# Mutating a nanobody against a Leuconostoc conjugal transfer protein

The target was a conjugal transfer protein from Leuconostoc mesenteroides: ANSINSISHVGQARLTNTGKTLNSEQTTTKVAKFTKQFAQKYVSSSTKDMAFLMADPVGLDGAVDFVSLDDSSIKVSGTSKNPIVTATITVKVHDSDITQVQTIRLYLKQQDSTYFVTKFIQA

The starting nanobody (VHH): QVQLVESGGGLVQPGRSLRLSCAASGYTISDEIMAWYRQAPGKQRELVASIFSDGTARYADSVKGRFTISRDNGKNTVYLQMNSLKPEDTAVYYCNVFLYDYWGQGTQVTVSS

The two are predicted to dock like this:
């Protein structure tokens, strides 16, 4: 199944297989680095500020604390010019021990030495 | 050690122009998205302009058509040309490496008659 299929999951994206792992180690390394920095920016920044990096912006504006992105969770597919990355982040409710694990997917467009996010899915 | 140093701020009358500079040292910014933020007294810091490594720029609606962000990678420097300044532009302006927590100390811009 893919994310466009499930009307019973309003407000929740379903993540599906995006094809083969991208073979380029150089591209995969650059995408992983961008994804880690993006995740921190997404959690800390307003939706307005995220518009400078995303076509359909979303930002958590510090509503939760960023805890981590597990480097081993990062899976990159697509092409070097349009990579697709899936990763798992952990966030924490302010002033508590309550954590939440979220899976994010970024559809990227290479822009010179960095990336622009053309589509963002959170599950 | 990463340093970003802003300069070019000052007191100017409405309608005038200022050019801000942000010189980076200890870090090469040529591959980075660079940004200018501003913070007025009692307000949240807001993103004003950003520039990708290829020179593509984006602007907050409040400054479109009046401000221009640019970069000179040979000097490891980013600029903000601010034309047609209004009192509402009064703020401390900060340079930032957009995807990192690297910030300058800021430069004060005051637009007042």

The site combined a helical surface (target Phe34, Gln37, Lys41, Asp49, Phe52 and Leu53) with a strand-and-loop stretch from Gln111 to Phe116. The binder's CDR3 and framework started against the helices, CDR1 lay by the strands and loop, and CDR2 reached both regions. Numbering is sequential along each chain, with no antibody scheme, and both chains have a Phe52. All structures and effects on binding here came from computation, not experiment.

## Round 1: F52R + S53K + R58Y

For F52R + S53K + R58Y, predicted binding was far lower than for the starting design, which remained the baseline. Binder Phe52 had rested on target Gln111 and Thr114, Ser53 had hydrogen-bonded to target Asp112, and Arg58 had lain across target Phe52 and Phe116. Two long cations may have fitted poorly in place of a ring and a small hydroxyl, but the variant had no reliable pose to check.

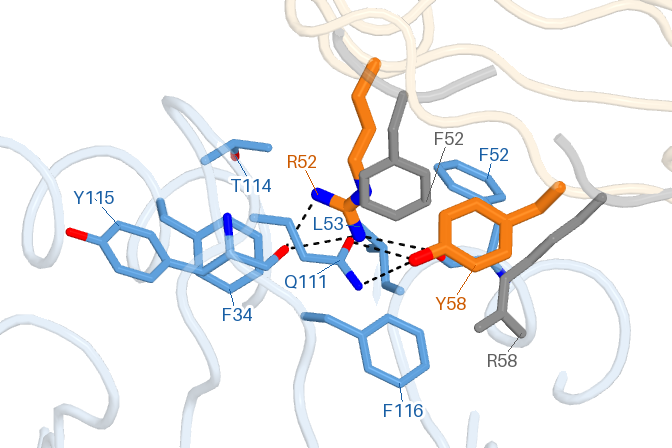
F52R and R58Y near target Phe52, Gln111, Thr114 and Phe116, with old side chains gray, new ones orange and target residues blue. In every panel, a dashed line is a polar contact in that particular model; the text counts only contacts that most of the models share.

## Round 2: D31N + R58K + F98I

D31N + R58K + F98I was a large loss for predicted binding. It neutralized the binder residue bonded to target Ser113, shortened the one reaching the backbone of target Ala51, and removed the ring against target Lys41 and Leu53. The new placement was uncertain, and the effects could not be separated.

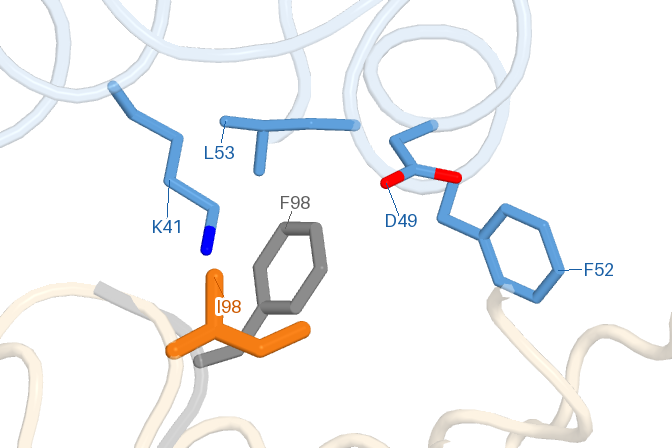
F98I, laid onto the earlier pose, near target Lys41 and Leu53.

## Round 3: F98Y

F98Y yielded a looser predicted binder, with no dependable pose. Tyrosine adds only a hydroxyl, so the nonpolar surface formed by target Leu53 and the stem of Lys41 may have offered that group no room or partner.

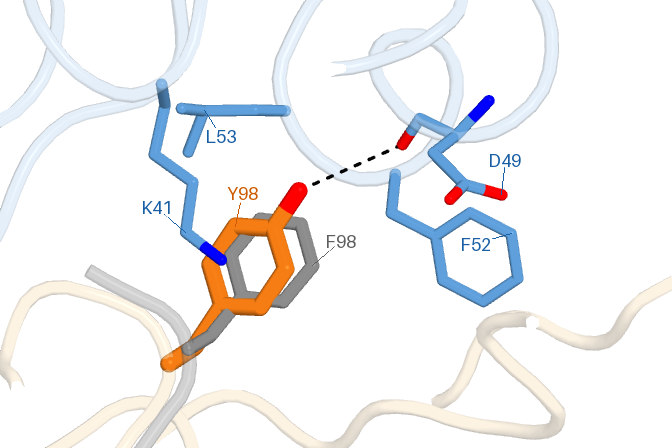
F98Y beside target Lys41, Asp49, Phe52 and Leu53.

## Round 4: S50P + T56R + F98Y

For S50P + T56R + F98Y, modelled binding was much lower. Binder Ser50 had touched target Phe52, while Thr56 had only grazed target Gln111. The drop exceeded that of F98Y alone, perhaps because proline disturbed the strand leading into CDR2, but the pose was too uncertain to tell.

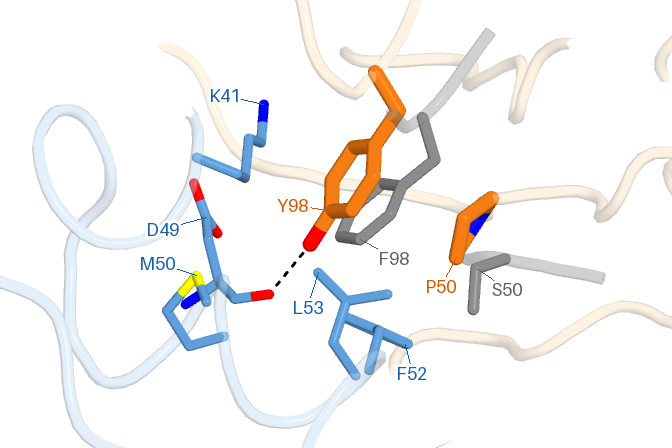
F98Y and S50P near target Lys41, Phe52 and Leu53.

## Round 5: F98W

F98W was a heavy loss for computed binding, and the complex could not be placed reliably. Taken with the tyrosine result, this suggested that the space by target Lys41 and Leu53 accepted a phenyl ring and little more.

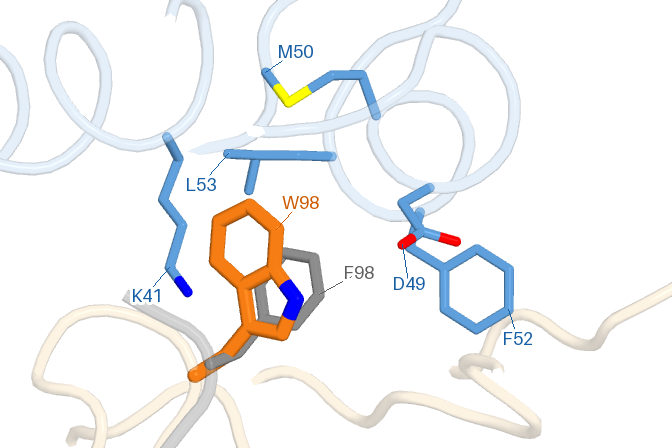
F98W beside target Lys41, Met50 and Leu53.

## Round 6: D31R

D31R yielded a far tighter predicted binder and became the baseline. Binder Arg31 still touched target Ser113, though without the aspartate's hydrogen bond.

The larger changes were in CDR2. Binder Phe52 exchanged its contact with target Thr114 for one with Tyr115, and binder Ser50 eased away from target Phe52. Binder Ser53 let go of target Asp112 and now sat against Ser113 and Thr114, hydrogen-bonding to the target backbone at Gln111, Ser113 and Thr114. A serine hydroxyl is small enough to tuck into such a turn, and this fit may have mattered more than the arginine's own contact.

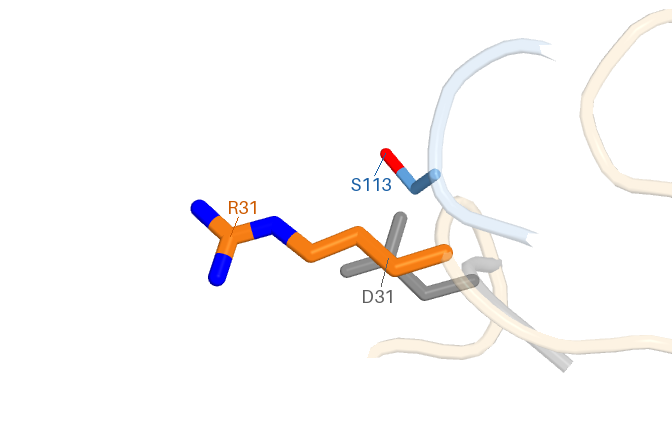
D31R beside target Ser113.

## Round 7: S50P + S53T + D54E

For S50P + S53T + D54E, predicted binding fell far below the new baseline. Threonine's methyl could have crowded the turn that held binder Ser53, glutamate lengthened the side chain against target Gln111, and proline removed a backbone hydrogen-bond donor. Without a trustworthy pose, all three remained suspects.

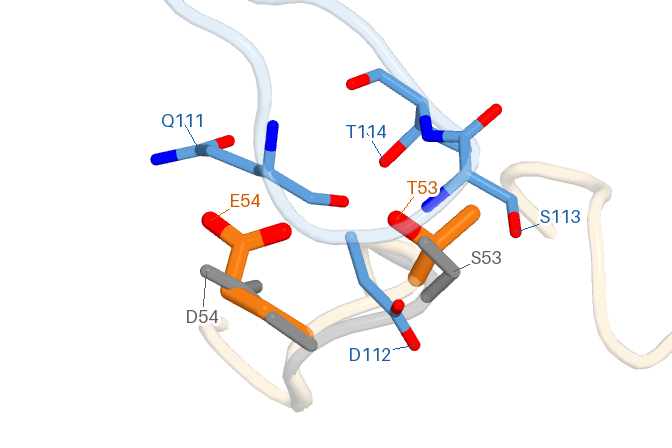
S53T and D54E, laid onto the earlier pose, near target Gln111 through Thr114.

## Round 8: E32D

E32D was a large loss for modelled binding and left the pose uncertain. Binder Glu32 had only brushed target Thr114, and the charge was preserved, so the contacts did not explain this result.

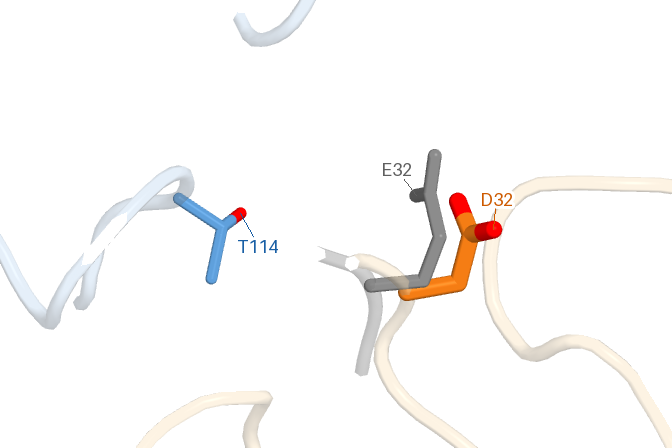
E32D near target Thr114.

## Round 9: I33Y

I33Y yielded a much looser predicted binder. Binder Ile33 had packed against target Thr114. A long phenolic ring was plausibly too bulky to replace that compact, branched side chain, though no reliable pose emerged to show it.

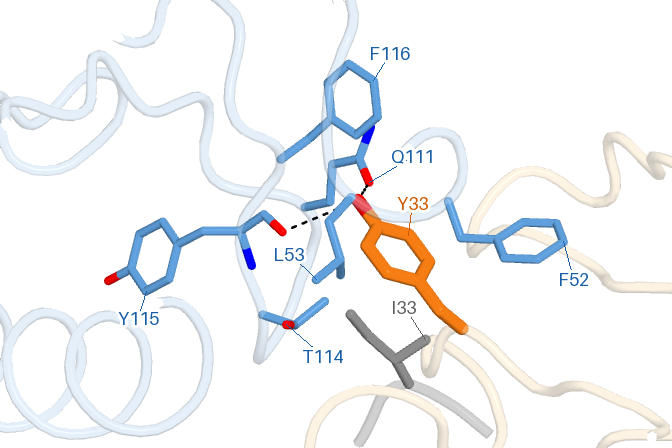
I33Y near target Phe52, Thr114 and Tyr115.

## Round 10: F52V + D54Q + R58V

For F52V + D54Q + R58V, computed binding was far lower. Binder Phe52 had contacted target Gln111, Tyr115 and Phe116, Asp54 had met target Gln111, and Arg58 had covered target Phe52 and Phe116. Short valines probably could not reach those aromatic surfaces, but the new contacts were unresolved.

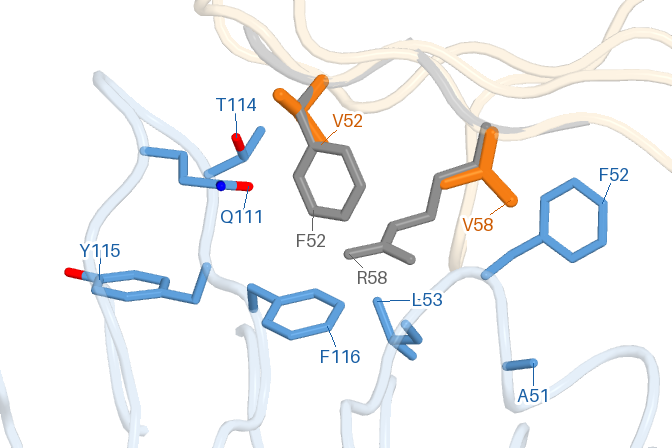
F52V and R58V, laid onto the earlier pose, near target Phe52, Tyr115 and Phe116.

## Round 11: I33Y + S53H + T56K

I33Y + S53H + T56K was a major loss for predicted binding. The binder shifted, and its Tyr33 met target Phe52 instead of Thr114. Binder His53 leaned on target Gln111 with none of the serine's hydrogen bonds, and Lys56 found no steady partner. Binder Phe52 also lost target Tyr115, and binder Leu47 lost target Asp49. Fresh contacts, such as binder Arg31 with target Asp112, apparently did not compensate.

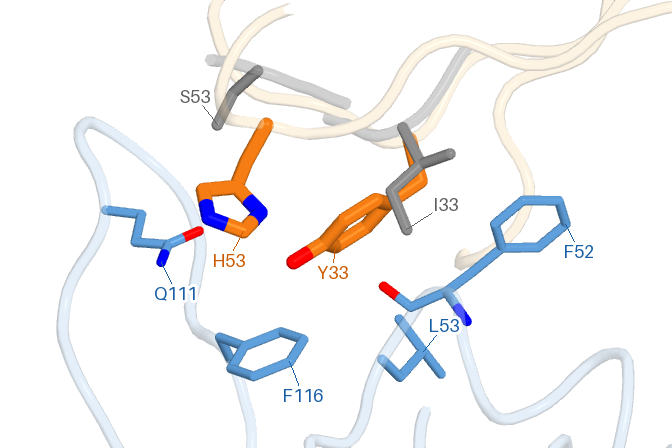
S53H and I33Y, with the old binder laid onto the new pose, near target Phe52 and Gln111.

## Round 12: F52Y + R58K + Y100D

F52Y + R58K + Y100D yielded a far looser binder in the model. Binder Tyr52 kept target Gln111 but lost Tyr115 and Phe116, and Lys58 retained only target Phe52. Binder Asp100 hydrogen-bonded to target Gln37, whereas the tyrosine had packed against target Lys33 and Gln37 and bonded to Lys33. Binder Ser53 also traded the target backbone at Gln111 and Ser113 for Asp112, suggesting that the damage spread beyond the mutated positions.

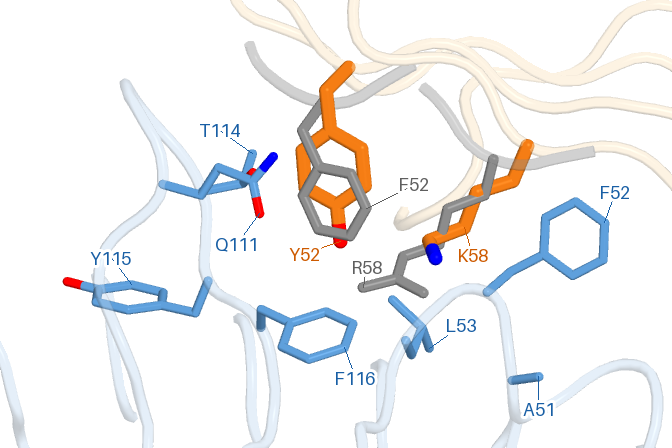
F52Y and R58K near target Phe52, Gln111, Tyr115 and Phe116.

## Round 13: F98W

For F98W, now on the Arg31 baseline, predicted binding was again much lower, with no dependable pose. Binder Phe98 had still been resting on target Lys41 and Leu53, so the rearrangement around CDR2 had apparently made no room for an indole.

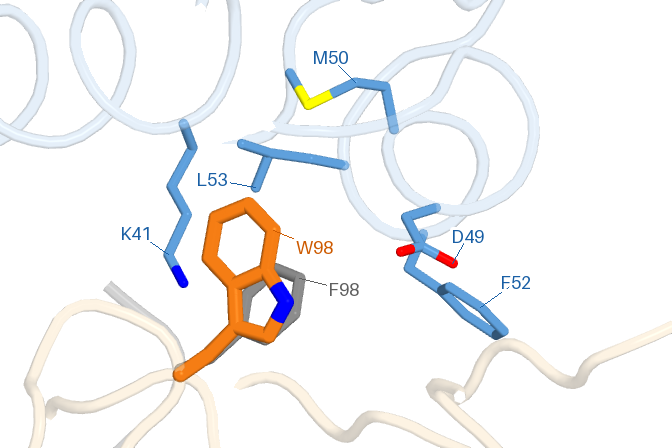
F98W near target Lys41, Phe52 and Leu53.

## Round 14: R31D + R58K + D101N

R31D + R58K + D101N was a gain for predicted binding and became the baseline. The restored binder Asp31 regained its hydrogen bond to target Ser113, while binder Ser53 kept its backbone bonds, so that arrangement did not require Arg31. Binder Lys58 lay on target Phe52 and Phe116 as arginine had, and binder Asp54 added a contact with target Asp112.

Binder position 101 had no steady target contact before or after, so any effect of removing its charge was presumably indirect. No single mutation could be credited.

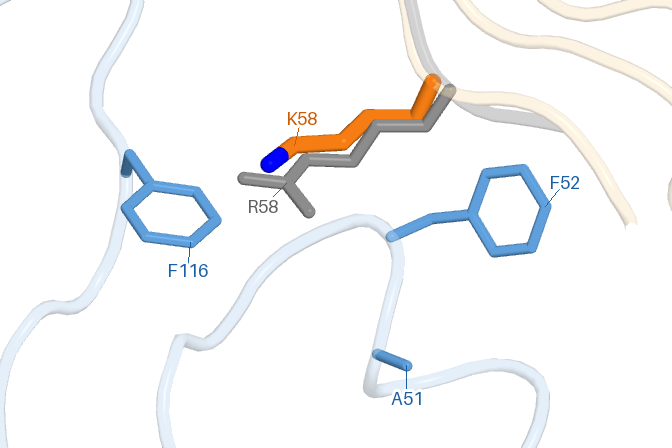
R58K beside target Ala51, Phe52 and Phe116.

## Round 15: S50Y + F52Y + S53H

S50Y + F52Y + S53H yielded a far weaker predicted binder than the new baseline. All three enlarged CDR2 side chains, including the serine tucked against target Ser113 and Thr114. Crowding was a reasonable guess, but the pose was uncertain.

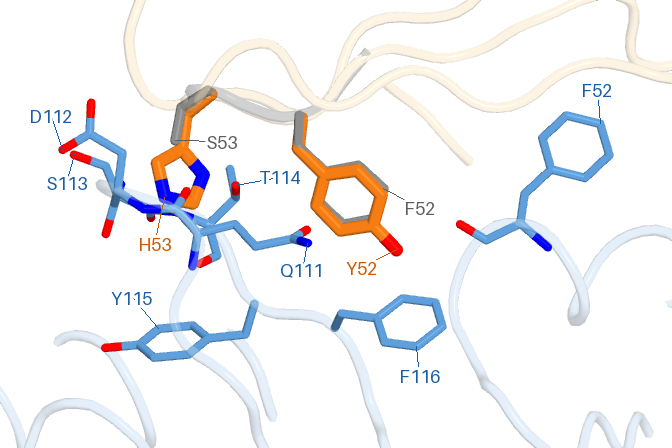
S53H and F52Y, laid onto the earlier pose, near target Gln111 through Phe116.

## Round 16: F52M

For F52M, modelled binding was far lower, and no reliable placement was found. Binder Phe52 had bridged target Leu53, Gln111, Tyr115 and Phe116. Methionine is hydrophobic but flexible, which suggested that the flat, rigid shape of the ring mattered too.

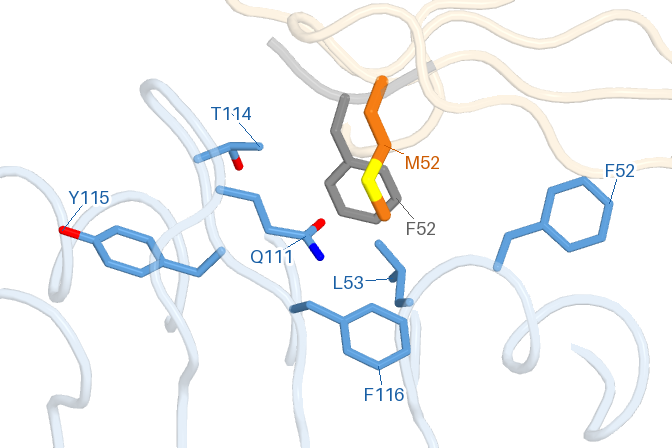
F52M among target Leu53, Gln111, Tyr115 and Phe116.

## Round 17: F52Y

F52Y alone was a large loss for predicted binding. Binder Tyr52 hydrogen-bonded to the backbone of target Tyr115 and touched Gln111 and Thr114, but no longer packed against Leu53, Tyr115 or Phe116. As in round 12, binder Ser53 swapped the target backbone at Gln111 and Ser113 for Asp112. Accommodating the hydroxyl seemed to cost more than the new bonds returned.

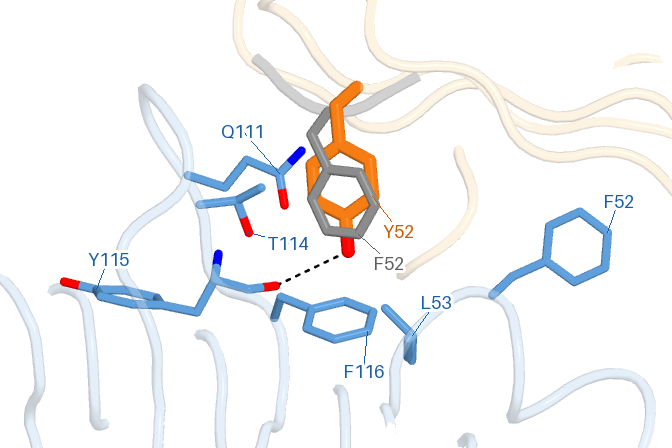
F52Y near target Gln111, Thr114, Tyr115 and Phe116.

## The best design and what this target wants

The best design came from round 14 and was predicted to bind far better than the start. With position 31 back to aspartate, its net change was R58K + D101N: QVQLVESGGGLVQPGRSLRLSCAASGYTISDEIMAWYRQAPGKQRELVASIFSDGTAKYADSVKGRFTISRDNGKNTVYLQMNSLKPEDTAVYYCNVFLYNYWGQGTQVTVSS

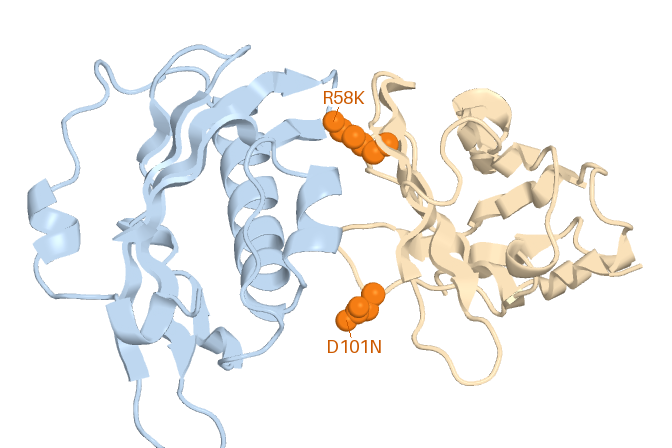
The final complex, with the target pale blue, the binder pale orange and the R58K and D101N side chains as orange spheres.

The predictions favored phenylalanine at two binder positions: 52, against target Leu53, Gln111, Tyr115 and Phe116, and 98, against target Lys41, Phe52 and Leu53. Both improved designs also had a small serine at 53 bonded to the backbone of the target's turn, a compact isoleucine at 33 on target Thr114, and a long, basic side chain at 58 across target Phe52 and Phe116. Binder position 31 accepted aspartate or arginine, depending on the other residues. Binder Leu47, Leu99 and Tyr100 completed the helical contact but were never varied alone.

The predictions argued against even conservative swaps at several binder positions: tyrosine or methionine at 52, tyrosine or tryptophan at 98, and aspartate at 32. Tyrosine at 33 also fared badly, as did proline at 50 and larger residues at 53, although the last two were seen only in combinations. Overall, they favored preserving snug aromatic packing and the serine's backbone bonds over adding bulk or polar groups.